# Designing a nanobody against a Mg chelatase-related domain

The target was a Mg chelatase-related protein C-terminal domain-containing protein from the Microgenomates group.

Target sequence (possibly one domain of the protein): MTIDELLPRVEYSALLCLNRASEQFAFSYRRYESMLRISYTIASLDQSDIVTKHQLLEALQYREQRI

Starting nanobody, numbered sequentially along the chain: QVQLVESGGGLVQAGGSLRLSCAVSGRTFGAYGMGWFRQAPGKEREFVATINWSGSTTLYADSVKGRFTISRDTAKNMVFLQMNSLKIEDTALYYCAVTYYFSERDPDNPKLYTYWGQGTQVTVSS

Predicted structure:
């Protein structure tokens, strides 16, 4: 799924959360895309049609603690 | 999904001022970084200025520093370029662009900007 297909499925508050994290931790483009894709996978496992702030925060905590 | 419409271009004498506006549509506008680029006939598209999603970071091409100011109004879904002390070499078609990924390391890379307007013409005469 391309980023253009993912972005419409992401809640506004989730995008703001990602953008704050991206600035704070200086995400590369590849890492920014990875966070979006991971959060979409989490949303799908939760049987959600959209990525909410909850799924994005979960993705950020899961990945950021290992880097 | 995101549409951009530039306005405010026109003919101005050297030393004058213009203010460009870009109206942005889309659900997630407030999450995007915004930039201005320009292209003169027969030249490559050139970076002018960019602003991050919150408005806290602005970056400028060296050629416009001190003369141009980028700003945004998230509530109105607009971004602006105030152009002062205009020079003949500022003559170009000015494009508004958005990026979902704002880069402080590579802010002038046009490949990072996903959606582009059709441009507004600025012509500076002597």
């Amino acid at each position: 799924m391309t980023i253009d297909e993912l972005l419409p499925r992401v809640e506004y508050s989730a995008l703001l959360c990602l953008n704050r994290a991206s600035e704070q931790f200086a995400f590369s483009y590849r890492r920014y895309e990875s966070m979006l894709r991971i959060s979409y996978t989490i949303a799908s496992l939760d049987q959600s049609d959209i990525v909410t702030k909850h799924q994005l925060l979960e993705a950020l905590q899961y990945r950021e603690q290992r880097i | 999904q995101v549409q951009l419409v530039e306005s405010g271009g026109g003919l101005v004498q050297a030393g004058g001022s213009l203010r460009l506006s870009c109206a942005v549509s889309g659900r997630t506008f407030g999450a995007y970084g915004m930039g201005w680029f320009r292209q003169a006939p027969g030249k490559e598209r050139e970076f002018v200025a960019t602003i991050n999603w919150s408005g806290s970071t602005t970056l400028y091409a060296d050629s416009v520093k001190g003369r141009f100011t980028i700003s945004r109004d998230t509530a109105k879904n607009m971004v602006f370029l105030q152009m002062n002390s205009l020079k003949i070499e500022d003559t170009a078609l000015y494009y508004c662009a958005v990026t979902y990924y704002f880069s402080e390391r590579d802010p002038d890379n046009p490949k990072l900007y996903t959606y582009w307007g059709q441009g507004t013409q600025v012509t500076v005469s002597s």

Every structure and every effect on binding described here was computed rather than measured.

## CDR1 and the helix from Tyr12 to Asn19

Incorporating R27D/A31V into the starting design, the first incumbent, was predicted to reduce affinity sharply. Both positions lie in the binder's CDR1. Arg27 had only grazed target Pro8, whereas Ala31 had rested against target Tyr12 and Leu15 and hydrogen-bonded through its backbone to Asn19. The variant reversed one charge and enlarged a nonpolar side chain, but it had no reliable pose in which to examine either change.

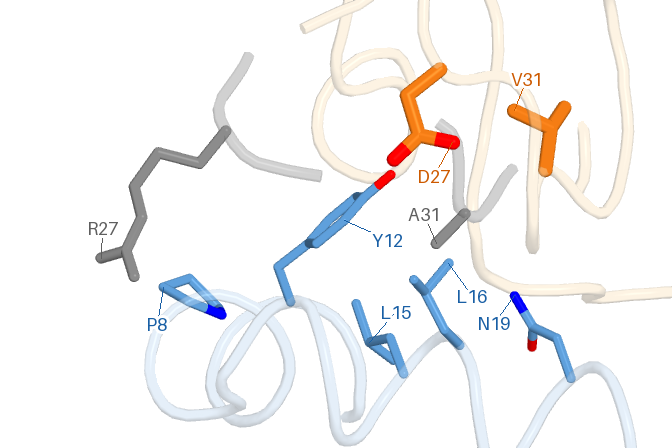
The R27D/A31V edits near target Pro8, Tyr12, Leu15, Leu16 and Asn19, with old side chains in gray, new ones in orange and target residues in blue. The close-ups each come from a single predicted structure, whose polar contacts are dashed; the text goes by what most predictions agree on, which may be fewer bonds.

The predicted outcome of A31V alone for engagement of the target was a large loss. Valine adds two methyl groups and is a chemically reasonable partner for target Tyr12 and Leu15, yet no convincing complex emerged. This edit was enough to unsettle the starting design, although the contacts did not show why.

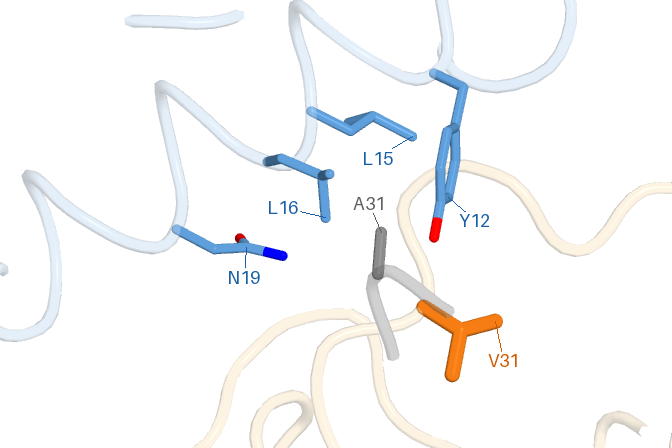
A31V laid onto the earlier design's pose, beside target Tyr12, Leu15, Leu16 and Asn19.

## The aromatic contacts of CDR2 and CDR3

For Y101L, the computational call was that binding fell steeply. Tyr101, in the binder's CDR3, had hydrogen-bonded to the backbone of target Phe27 and Tyr29 while packing against Ser28, Tyr29 and Tyr32. Leucine is hydrophobic but has neither a flat ring nor a hydroxyl. The variant could not be placed with confidence, suggesting that this site needed more than nonpolar bulk.

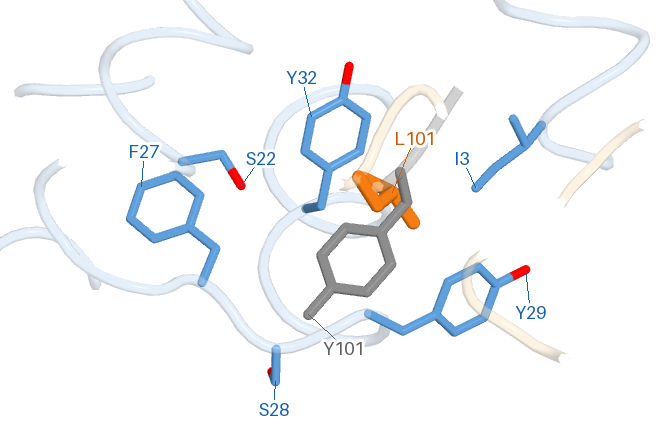
Y101L with target Phe27, Ser28, Tyr29 and Tyr32.

Predicted binding strength for the W53H/Y100I/Y101V variant was far lower than for the incumbent. Trp53, in the binder's CDR2, had lain across target Leu16, Asn19, Arg20 and Glu23, with a hydrogen bond to Glu23. Binder Tyr100 had contacted target Ile3, Leu7, Tyr29 and Tyr32, bonding to Tyr29 through its side chain and to Tyr32 through its backbone. Shrinking both residues along with Tyr101 left no dependable pose. The change at 101 might have sufficed, but the edits could not be separated.

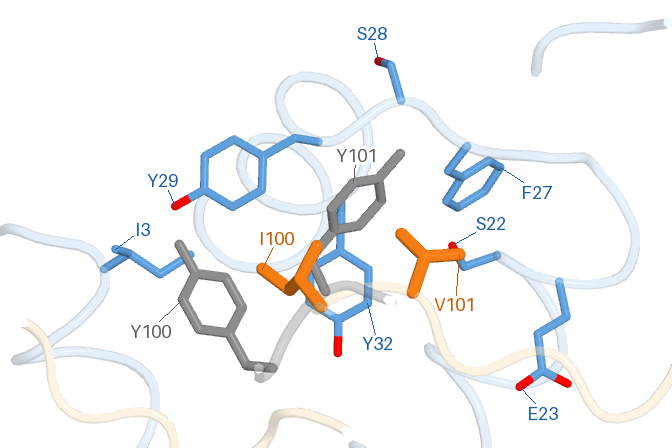
Y100I and Y101V among target Ile3, Phe27, Ser28, Tyr29 and Tyr32.

Introducing G30R/A31L/W53G was expected to reduce affinity. Binder Gly30 had made only glancing contact with target Tyr12 and Leu16. The variant put long side chains there and at position 31, while removing the indole that had covered the neighboring stretch of helix. Its placement was uncertain, so crowding in CDR1 and lost packing in CDR2 both remained possible causes.

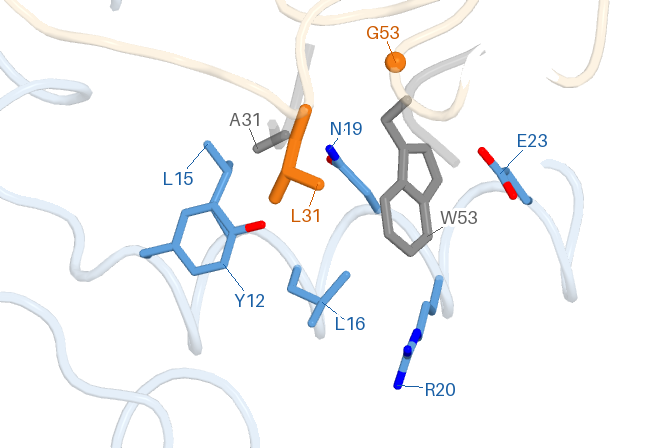
A31L and W53G along target Tyr12, Leu15, Leu16, Asn19, Arg20 and Glu23.

The modelled result of G30T/Y100R was a large loss of engagement, with no trustworthy binding mode. Arginine brought a charge to the binder position that had faced hydrophobic target Ile3 and Leu7, a plausible mismatch. Threonine also removed glycine's backbone freedom from CDR1, so either edit could have contributed.

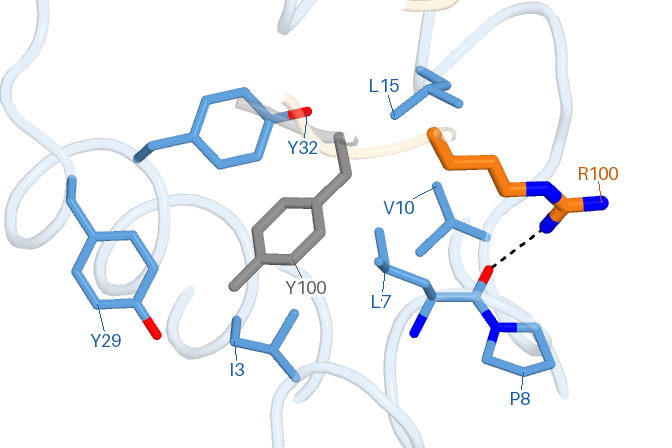
Y100R near target Ile3, Leu7, Tyr29 and Tyr32.

The prediction for Y32R/Y101A was that binding went far down. The binder's own Tyr32, in CDR1, had merely brushed target Leu7. Alanine at 101, however, gave up the ring and hydroxyl that had engaged the target around Phe27 and Tyr29. That seemed the likelier reason no credible complex formed, though the new charge at 32 could not be excluded.

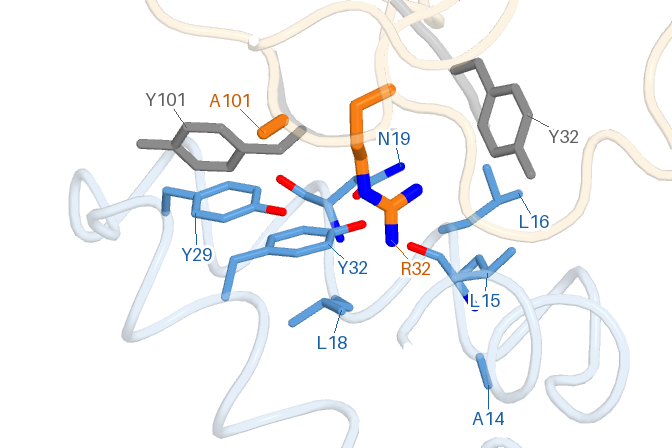
Y32R and Y101A laid onto the earlier design's pose, with target Leu15, Leu16, Asn19, Tyr29 and Tyr32.

Computed binding strength for the Y100I variant seemed lower than for the incumbent. Isoleucine kept a nonpolar side chain opposite target Leu7, but it is shorter than tyrosine and cannot form the side-chain hydrogen bond to target Tyr29. The pose was unresolved. Perhaps the starting design had too little support elsewhere to spare those contacts.

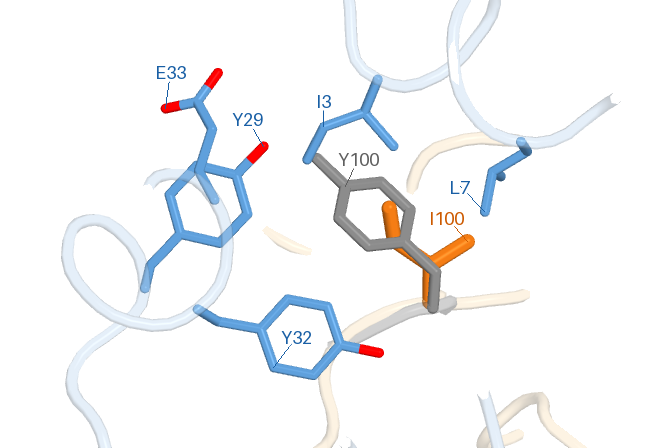
Y100I beside target Ile3, Leu7, Tyr29 and Tyr32.

Incorporating R27K/N52S/Y100L was predicted to weaken binding. Lysine preserved the charge at the binder's peripheral position 27. Serine shortened Asn52, which had hydrogen-bonded from CDR2 to target Glu23, and leucine removed the hydroxyl at 100. Two polar contacts were thus at risk, but without a reliable structure neither could be blamed. The starting design remained the incumbent.

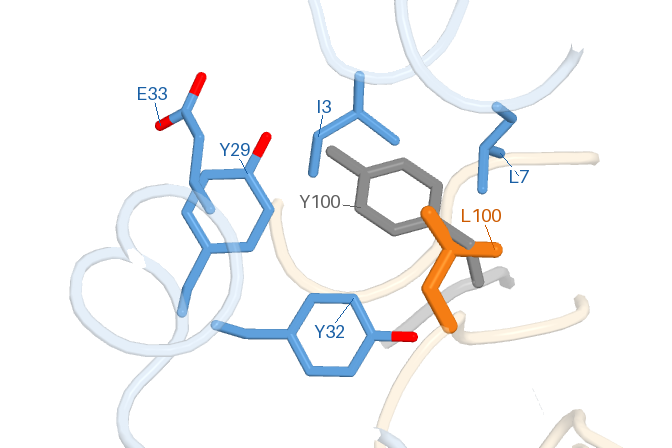
Y100L beside target Ile3, Leu7, Tyr29 and Tyr32.

## The target backbone around Val10 and the adjoining surface

The predicted outcome of T28R for engagement of the target was an improvement. Thr28, in the binder's CDR1, had scarcely reached target Tyr12. Arg28 hydrogen-bonded to the backbone of target Pro8 and Val10 and packed against Leu15. Carbonyls at the end of a helix often lack partners, and arginine's long reach and multiple donors suit them well. This probably gave the binder an additional anchor, and the variant became the incumbent.

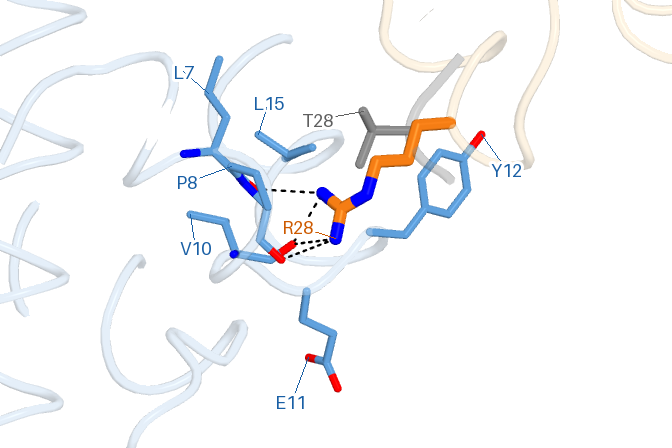
T28R with target Leu7, Pro8, Val10, Tyr12 and Leu15.

For A31V/P110R/Y115Q, the computational call was that binding went up, and all three edits were carried forward. Binder Val31 kept alanine's contacts with target Tyr12, Leu15 and Asn19 and extended its packing to Leu16. Positions 110 and 115, in CDR3, had no consistent target contact before or after, though they might have influenced the loop's shape. No single edit could be credited. Since A31V had been harmful in the starting design, either Arg28 or the CDR3 changes apparently allowed the larger side chain to be accommodated.

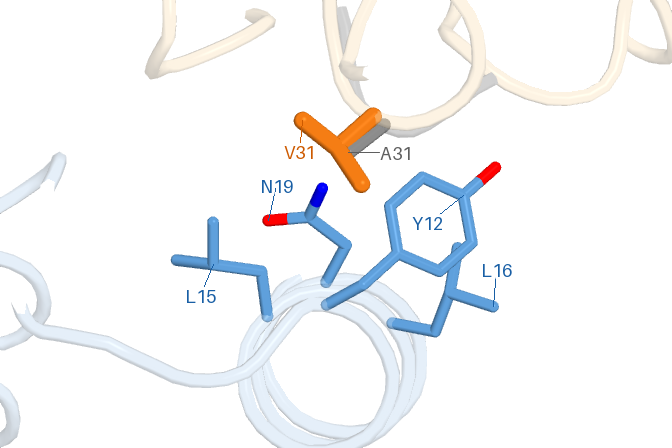
A31V against target Tyr12, Leu15, Leu16 and Asn19.

Modelled binding strength for the G30W/Y100M/L112S variant was far below that of the incumbent. In the incumbent, binder Tyr100 also hydrogen-bonded to target Glu33, and Leu112 of CDR3 leaned on target Tyr29. Methionine and serine could hardly reproduce those interactions, while tryptophan added great bulk at position 30 near target Tyr12 and Leu16. No well-defined complex remained to distinguish these liabilities.

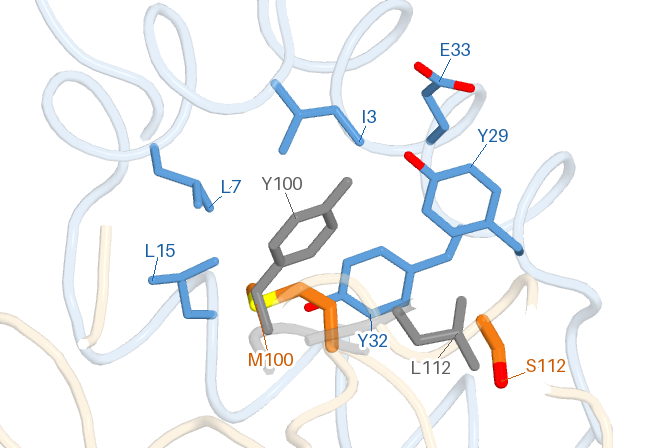
Y100M and L112S near target Ile3, Leu7, Tyr29, Tyr32 and Glu33.

Introducing R28K/Y100F was expected to lower affinity. Binder Arg28 had by then been bonding to the backbone of target Leu7, Pro8 and Val10. Lysine kept the bonds to Leu7 and Val10 but lost Pro8, packing instead against Tyr12 and Leu15. Binder Phe100 retained tyrosine's packing and its backbone bond to target Tyr32, but lost the hydrogen bonds to Tyr29 and Glu33. Either change could have accounted for the decline.

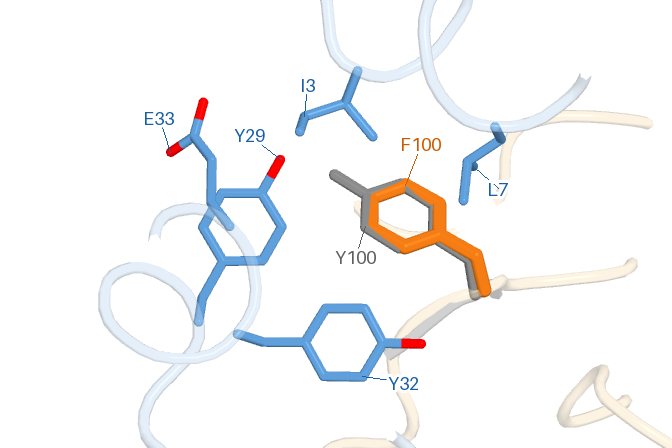
Y100F among target Ile3, Leu7, Tyr29, Tyr32 and Glu33.

The computed outcome of R28K alone was a loss of engagement. Lysine again bonded to target Leu7 and Val10 and rested on Tyr12 and Leu15, without the Pro8 contacts. Positive charge was evidently not enough, and arginine's broad guanidinium probably fitted this cluster of carbonyls better than a single amino group. The preceding decline therefore need not have come from Y100F. Arg28 was retained.

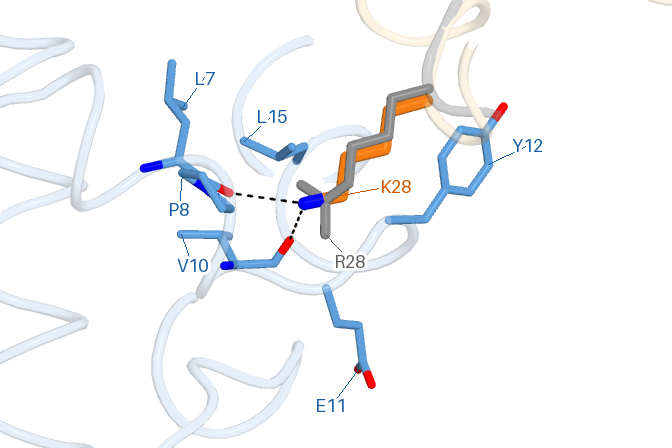
R28K with target Leu7, Pro8, Val10, Tyr12 and Leu15.

## The surface around target Tyr29 and Tyr32

The prediction for R27D/Y100I was that binding rose, making this variant the incumbent. Binder Asp27, like the arginine before it, only skimmed target Tyr12. Binder Ile100 packed against target Leu7 and Tyr32, giving up tyrosine's other packing and all its hydrogen bonds. Meanwhile binder Arg28 gained packing against Tyr12 and lost its bond to Pro8. These contacts did not explain the gain, and neither edit was isolated in this background. Y100I had weakened the starting design's predicted binding, so the revised CDR1 may have made the tyrosine dispensable.

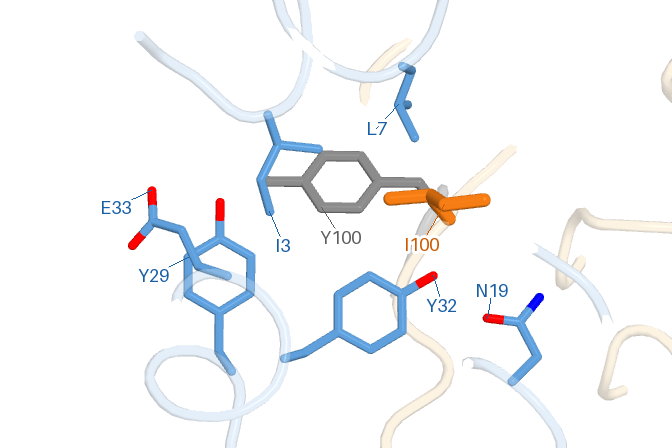
Y100I with target Ile3, Leu7, Tyr29, Tyr32 and Glu33.

Predicted binding strength for the V31K/Y101S/R105Y variant was much lower than for the incumbent, and its pose was unreliable. Lysine put a charge where binder Val31 had met nonpolar target Tyr12, Leu15 and Leu16. Serine kept a hydroxyl at 101 but lacked the reach and ring of tyrosine. Arg105, in CDR3, had only lightly touched target Ala26, Phe27 and Ser28. The first two edits seemed the likelier causes, and none was kept.

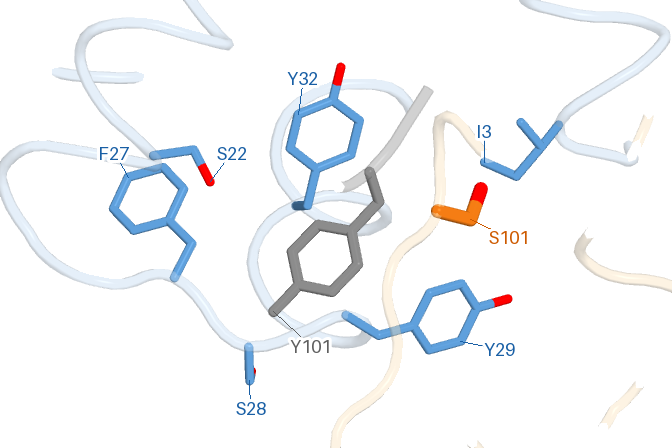
Y101S near target Phe27, Ser28, Tyr29 and Tyr32.

## What the target wants from a binder

The best design overall carried R27D/T28R/A31V/Y100I/P110R/Y115Q. It was predicted to bind far better than the starting nanobody, with moderate confidence in the modelled interface.

Final sequence: QVQLVESGGGLVQAGGSLRLSCAVSGDRFGVYGMGWFRQAPGKEREFVATINWSGSTTLYADSVKGRFTISRDTAKNMVFLQMNSLKIEDTALYYCAVTIYFSERDPDNRKLYTQWGQGTQVTVSS

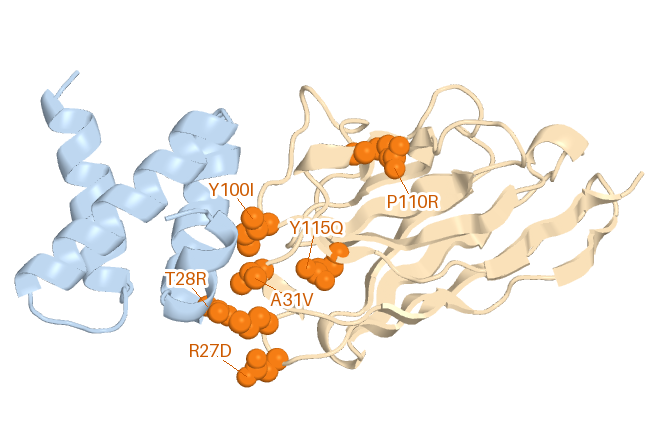
The whole final complex, with the target in pale blue, the binder in pale orange and side chains that differ from the start as orange spheres.

In CDR1, the predictions favored arginine at binder position 28, donating hydrogen bonds to the backbone of target Leu7 and Val10; both threonine and lysine fared worse. Position 31 suited a small nonpolar residue against target Tyr12, Leu15 and Leu16, with its backbone bonded to Asn19. In CDR2, Asn52 and Trp53 both bonded to target Glu23, and the indole covered the adjacent helix, although neither residue was tested alone.

In CDR3, the predictions favored tyrosine at 101, whose ring and hydroxyl engaged target Phe27 through Tyr29, with further packing on Tyr32. Position 100 supplied hydrophobic contact with target Leu7 and Tyr32, and Leu112 rested on target Tyr29.

The predictions argued against replacing binder Tyr101 and, less directly because the edits came in combinations, against shrinking Trp53, enlarging Gly30, or placing a charge at 31 or 100. Val31 and Ile100 depended on context: each hurt the starting design alone, and each joined an improved design only alongside other edits, once Arg28 was in place.